# Minibinder design against an Ilumatobacteraceae DUF3263 protein

The target was a DUF3263 domain-containing protein from Ilumatobacteraceae, possibly a single domain of it. Its site was a largely helical surface mixing exposed hydrophobic side chains with a run of arginines.

Target sequence: MLSERHAAMLDFERSWWSNEEPRDQVVRARFQCSPENYQAELAAVLDDPAAMEHDPLVVRRLKRLRLRARQARIDGNVSAGSGEGVQA

Starting binder, 89 residues: NSFSEKVKEIISRLKDADAEEVKKAMKEAKSVLKELDIEIAFKYSDLVVEFFANLIELKEEDNEENKDEVKEAIKEIEELLLHIVKKSQ

Structure prediction before any mutation:
Amino acid sequence: MLSERHAAMLDFERSWWSNEEPRDQVVRARFQCSPENYQAELAAVLDDPAAMEHDPLVVRRLKRLRLRARQARIDGNVSAGSGEGVQA
Amino acid sequence: NSFSEKVKEIISRLKDADAEEVKKAMKEAKSVLKELDIEIAFKYSDLVVEFFANLIELKEEDNEENKDEVKEAIKEIEELLLHIVKKSQ
């Protein structure tokens, strides 16, 4: 079962761009952790089956972003730009 | 307004577009945003790329199982682009 904190992280990932504040500032204030620790925790949340039950669309999008970033490092090029932007 | 109309026209082509046509639509969308407001276009550039890349990959999979995902990915792109247009005004 997905914790209240982890559900809030997925809800944040769904719509964070709609806020005026920078992403990292919101992460520090709302989740009370460093952006680095947040990303590590988010990575674990994405692999939790309960995350797919909560928000399959955001989970699938973030998993695709992670896969693109990994593939870009393996290929050694700036392929498709999928890994160039936001690290989720 | 005319930027909202340009965005909606781009969105209208995504349902039936193949992956290459989606890539083209992404470039058109980025161009529309730069014409609207270059600073806002830079602010949102990576997110636009991320959302379009998601749809491109779904189109490359080309299967009936992801039909609902394609529909929702298109909706997410629409919401993002219209939000950006609204923000600039």
């Amino acid at each position: 079962m997905l914790s209240e904190r982890h559900a809030a992280m997925l809800d944040f990932e769904r719509s964070w761009w709609s806020n005026e504040e920078p992403r990292d500032q919101v992460v520090r204030a709302r989740f009370q952790c460093s952006p680095e620790n947040y990303q590590a925790e988010l990575a674990a949340v994405l692999d939790d089956p309960a995350a797919m039950e909560h928000d399959p669309l955001v989970v699938r999008r973030l998993k695709r972003l992670r896969l693109r970033a990994r593939q870009a490092r393996i290929d050694g090029n700036v392929s498709a730009g999928s890994g160039e932007g936001v690290q989720a | 307004n005319s930027f909202s109309e340009k965005v909606k026209e781009i969105i209208s082509r995504l349902k039936d577009a193949d992956a290459e046509e989606v890539k083209k639509a992404m470039k058109e969308a980025k161009s529309v945003l730069k014409e609207l407001d270059i600073e806002i276009a830079f602010k949102y550039s990576d997110l636009v790329v991320e959302f379009f890349a998601n749809l491109i990959e779904l189109k490359e999979e080309d299967n009936e199982e992801n039909k609902d995902e394609v529909k929702e990915a298109i909706k997410e792109i629409e919401e993002l682009l219209l939000h950006i247009v609204k923000k600039s005004q």

The binder initially faced the site with helices 3 and 4. Its L47, F51, L80 and H83 lay against target W17, while several of its glutamates paired with target R60, R61, R64 and R68.

All structures and effects here were computed, and none was confirmed by experiment. Each candidate added mutations to the template, meaning the best binder so far, and was compared with it.

## L47E and F51Y

L47E and F51Y in the binder were expected to lower affinity for the target. In helix 3, L47 had rested on target W17, and F51 on W17 and R61. The candidate could not be placed reliably, so its contacts were unknown. A charge and a hydroxyl may have been costly to bury beside the tryptophan. Neither mutation was kept.

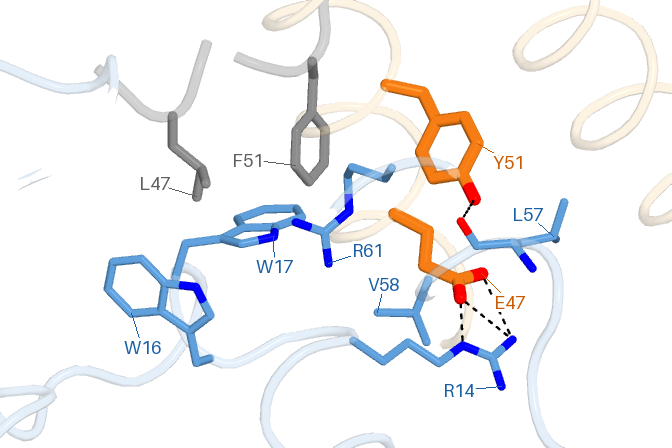
F51Y and L47E near target W16, W17 and R61, with old side chains in gray, new ones in orange and target residues in blue. Throughout, dashed lines are the polar contacts of just the one model drawn; the discussion ignores those that don't recur across predictions.

## L55V and E76Q

The L55V/E76Q variant was predicted to bind far more tightly, and it became the template. Position 55 in helix 3 had no lasting target contact with either side chain. In helix 4, E76 had formed a salt bridge with target R61, whereas neutral Q76 only grazed R14 and L57.

The binder also shifted. Its E50 gained packing on target R61, plus a salt bridge and backbone hydrogen bond with R64, while its E57 lost R68 and its L58 and E61 lost R64. The new seating may explain the gain, though neither mutation was tried alone.

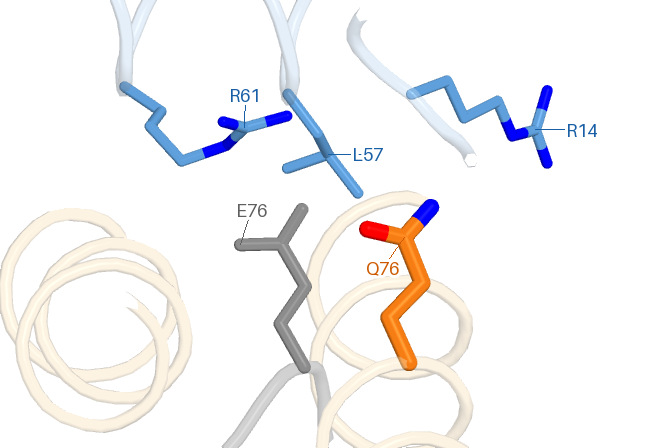
E76Q with target R14, L57 and R61.

## A53L

With A53L, the complex was predicted to form much less readily. The small A53 in helix 3 had sat against target R64, but leucine lay against R68 instead. Binder E50 lost its bonds to R64, and N54 lost its hydrogen bond to the backbone of target L57. In this template, the extra bulk seemed to unsettle its neighbours. The mutation was dropped.

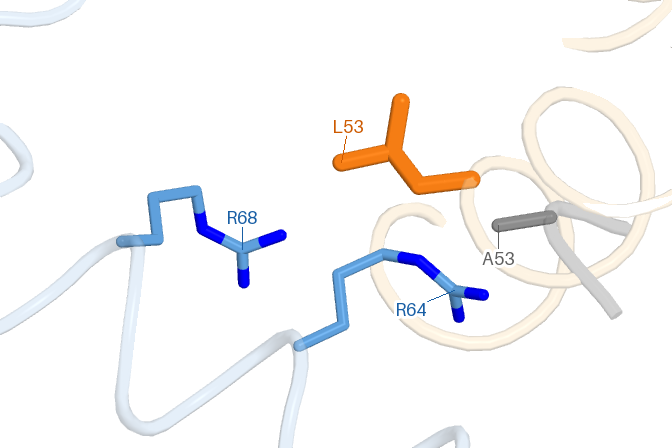
A53L with target R64 and R68.

## E69L

E69L left the binder's modelled hold on the target tighter, and it was carried forward. E69 in helix 4 had lain on target P56 and L57 while pairing with R60. Leucine kept the packing and gave up the salt bridge. A nonpolar side chain probably suited the proline and leucine well enough to outweigh an exposed ion pair.

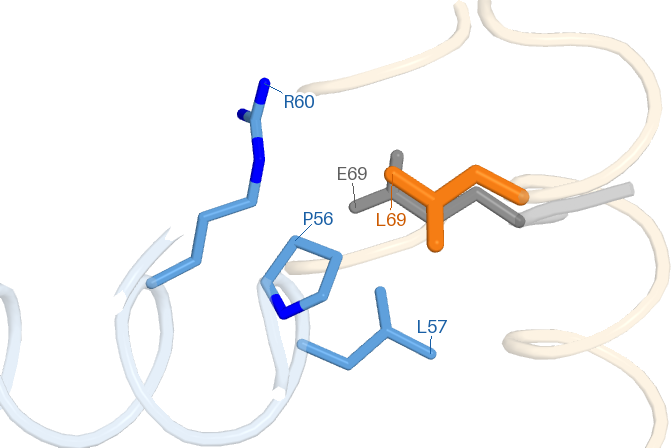
E69L with target P56, L57 and R60.

## K43R, Y44L and A53L

In the K43R/Y44L/A53L variant, predicted recognition of the target improved, and all three helix 3 mutations joined the template. Position 43 stayed clear of the target. Y44 had only brushed target W17, whereas L44 settled against both W16 and W17. Binder L47 gained target R61, and F51 left W17.

This time L53 stayed on target R64, as alanine had. Better coverage of the tryptophans was a plausible source of the gain, but it was not isolated. The contrast with A53L alone suggested that leucine's effect there depended on the surrounding sequence.

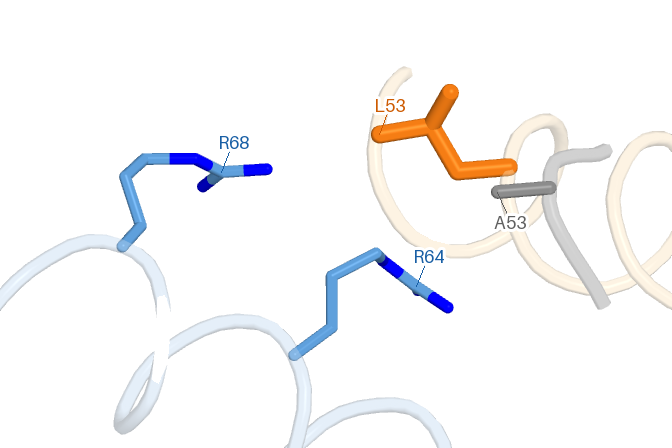
A53L with target R64 and R68.

## L69A and L80F

With L69A and L80F, the binder was predicted to bind far less avidly. These helix 4 leucines had covered separate patches, L69 on target P56 and L57, and L80 on W17. No dependable pose emerged for the candidate. Alanine may have left a gap, or phenylalanine may have crowded the tryptophan. The template was retained.

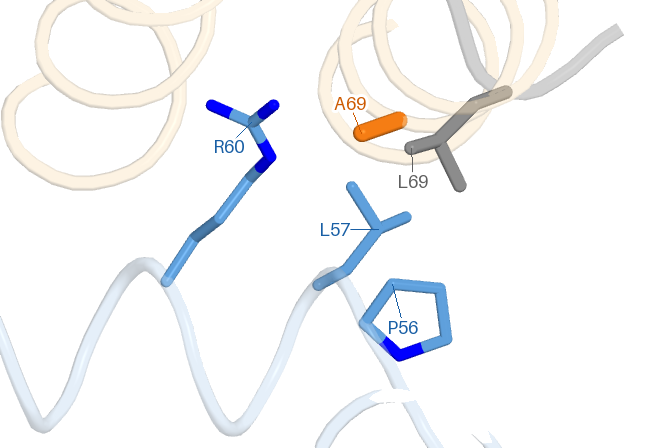
L69A with target P56, L57 and R60, the variant laid onto the template's pose.

## L53I and L80V

L53I and L80V were expected to lower affinity sharply. Binder L53 had leaned on target R64 and L80 on W17, and the candidate's position on the target was uncertain. Both replacements branch close to the backbone, which suits helices less well, and valine also has less reach. Either could have been responsible, and both were discarded.

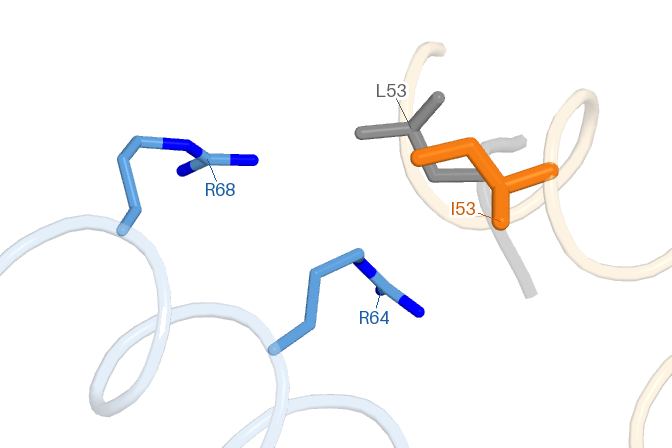
L53I with target R64 and R68, the variant laid onto the template's pose.

## A73V

The A73V variant was predicted to bind about as tightly as the template. Both alanine and valine in helix 4 touched target L57. Binder N54 no longer packed on that leucine, and H83 lost target S18. There appeared to be room for valine but no net benefit, so alanine stayed.

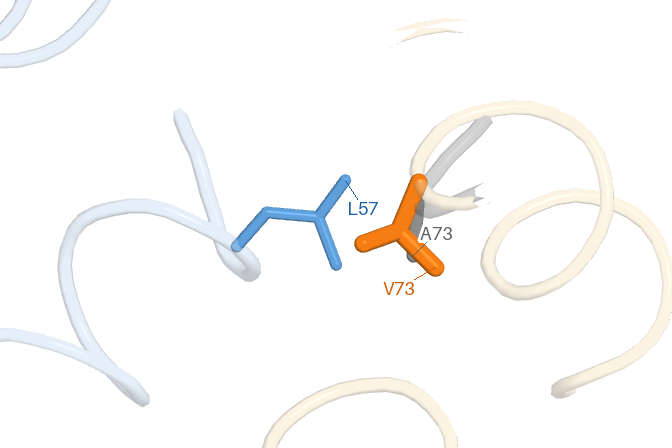
A73V with target L57.

## E57V

With E57V, the complex was expected to form about as readily. Binder E57 in helix 3 had made a salt bridge with target R64, while valine merely skimmed R60. That ion pair seemed dispensable, perhaps because binder E50 also paired with R64. The template was unchanged.

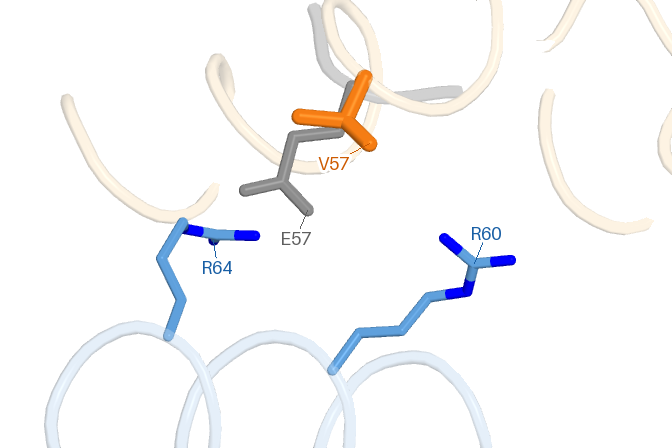
E57V with target R60 and R64.

## L47M, N54I and E72L

L47M, N54I and E72L left the predicted hold much looser. M47 kept leucine's contacts with target W16, W17 and R61. N54 had hydrogen-bonded to target R64 and the L57 backbone, whereas I54 could only pack among L57, R60, R61 and R64. In helix 4, L72 made less contact with target L57 than glutamate had.

Binder L44 also lost W16, and E50 lost its backbone bond to R64. New packing elsewhere did not compensate. A nonpolar residue among arginines was a plausible culprit, though not an isolated one. None of the mutations was kept.

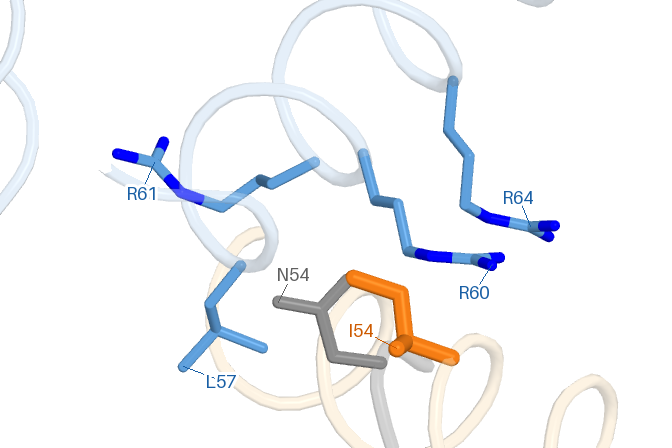
N54I with target L57, R60, R61 and R64.

## F51L, E79Q and H83F

In the F51L/E79Q/H83F variant, predicted recognition was roughly equal to the template's. Binder F51 had lain against target R61, which leucine hardly reached. In helix 4, position 79 remained at the fringe of target W17, and F83 covered W17 and S18 as histidine had. One ring apparently could replace the other there. The candidate was not adopted.

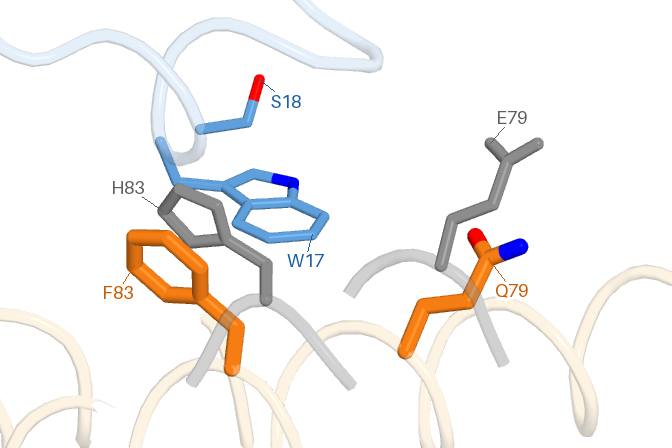
H83F and E79Q with target W17 and S18.

## F51L

With F51L alone, the binder was expected to bind much less avidly. Phenylalanine had offered target R61 a broad aromatic face, a good partner for arginine, and the leucine variant gave no trustworthy pose. The preceding candidate had tolerated the same mutation, so E79Q, H83F or both apparently compensated, although the contacts did not show how. F51 stayed.

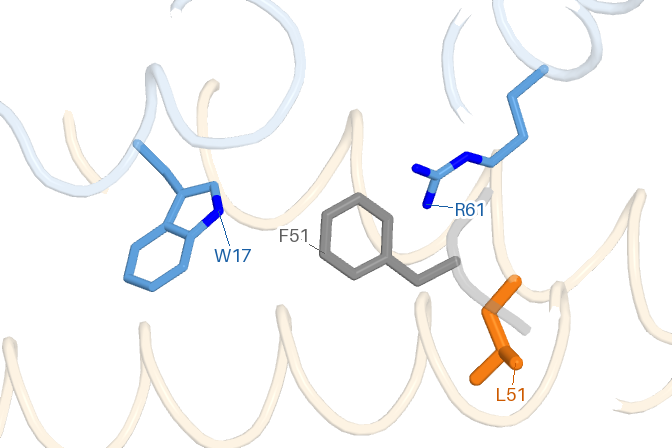
F51L with target W17 and R61.

## L47Q

L47Q in the binder was expected to lower affinity. Leucine had nestled against target W16, W17 and R61, while glutamine touched them only lightly, and binder L44 lost W16 as well. This single mutation suggested that the tryptophan patch needed a nonpolar partner at position 47. It was not kept.

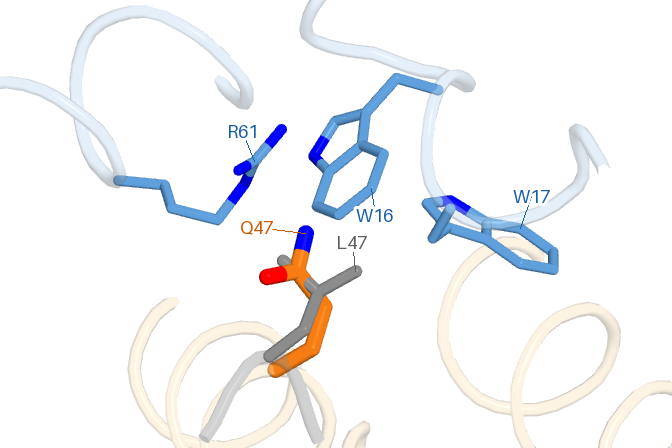
L47Q with target W16, W17 and R61.

## N54D

The N54D variant was predicted to bind about as tightly as the template. Asparagine's hydrogen bonds to target R64 and the L57 backbone gave way to salt bridges with R61 and R64. Binder Q76 gained a hydrogen bond to R61, while L47 lost its contact there. One set of polar interactions seemed to offset the other, and N54 remained.

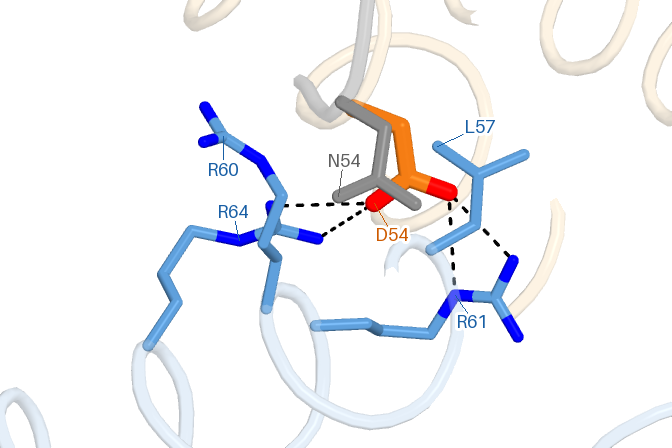
N54D with target L57, R60, R61 and R64.

## L47D, E50W and L53Q

With L47D, E50W and L53Q, the complex was predicted to form far less readily. D47 kept target W16 but lost W17 and R61. W50 spread over target R61, R64, L65 and R68 and kept the backbone bond, but lacked glutamate's salt bridges to R64 and R68. Q53 still rested on R64.

The loss at position 47 echoed L47Q, and removing the charge at 50 may have added to it. The candidate was set aside.

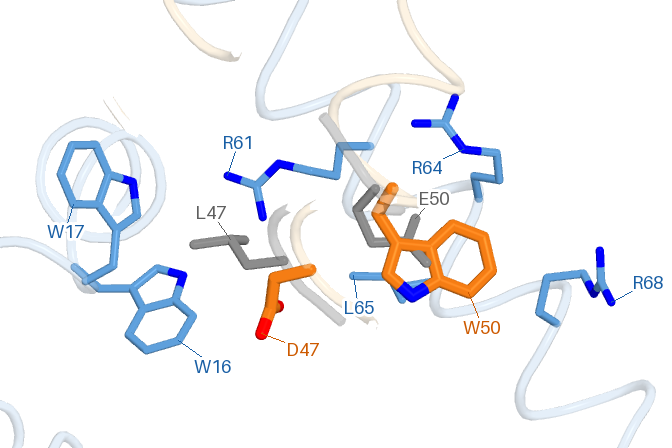
E50W and L47D with target W16, W17, R61, R64, L65 and R68.

## K27E and L69I

K27E and L69I left the modelled hold about as it was. Position 27 in helix 2 made no regular contact with the target, and I69 covered target P56 and L57 just as leucine had. That patch seemed to accept either nonpolar shape. The template was retained.

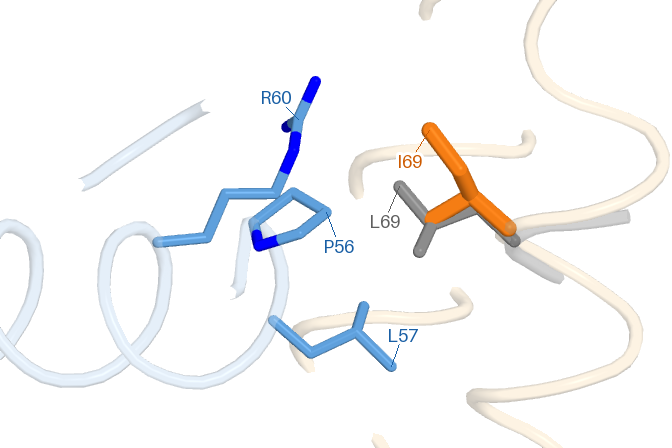
L69I with target P56, L57 and R60.

## K34S

In the K34S variant, predicted recognition was essentially unchanged. Neither lysine nor serine at this helix 2 position engaged the target steadily, which fitted the lack of effect. The mutation was not adopted.

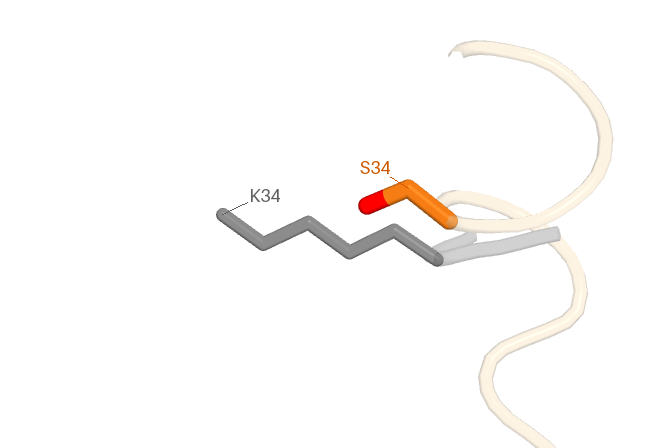
K34S, with no target residue near enough to be drawn.

## The resulting binder

The best design carried K43R, Y44L, A53L, L55V, E69L and E76Q. It was predicted to bind far better than the starting binder, with a confidently modelled interface.

Final sequence: NSFSEKVKEIISRLKDADAEEVKKAMKEAKSVLKELDIEIAFRLSDLVVEFFLNVIELKEEDNEENKDLVKEAIKQIEELLLHIVKKSQ

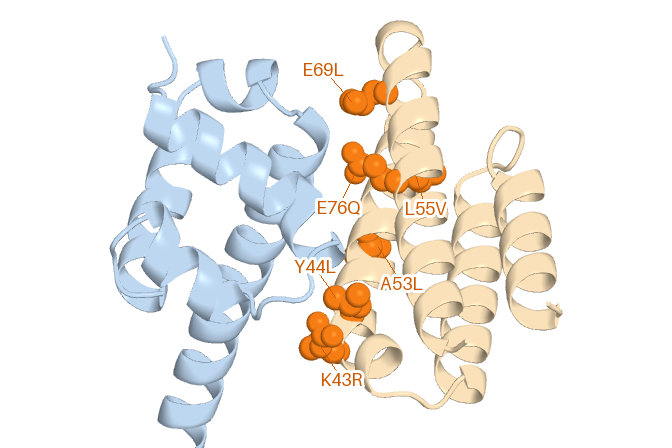
The whole final complex, with the target pale blue, the binder pale orange and side chains that differ from the start as orange spheres.

## What the predictions favored

The predictions favored nonpolar cover on two target patches. Target W16 and W17 were met by binder L44 and L47, with L80 and a ring at 83 also on W17. Target P56 and L57 suited leucine or isoleucine at binder position 69, where leucine outperformed glutamate despite losing a salt bridge.

For the target's arginines, the favored arrangement was aromatic F51 against R61, acidic E50 pairing with R64 and R68, and a small polar residue, asparagine or aspartate, at 54. The evidence for E50 came only from its contacts and a combined mutation. Salt bridges were not all needed, since those of binder E57, E69 and E76 were each given up without a net predicted loss.

The clearest things to avoid were a polar residue at binder position 47 and shrinking F51 on its own. Leucine at 53 depended on context. Replacing L80, shrinking L69 and making 54 nonpolar all appeared in much poorer candidates, although always alongside other mutations.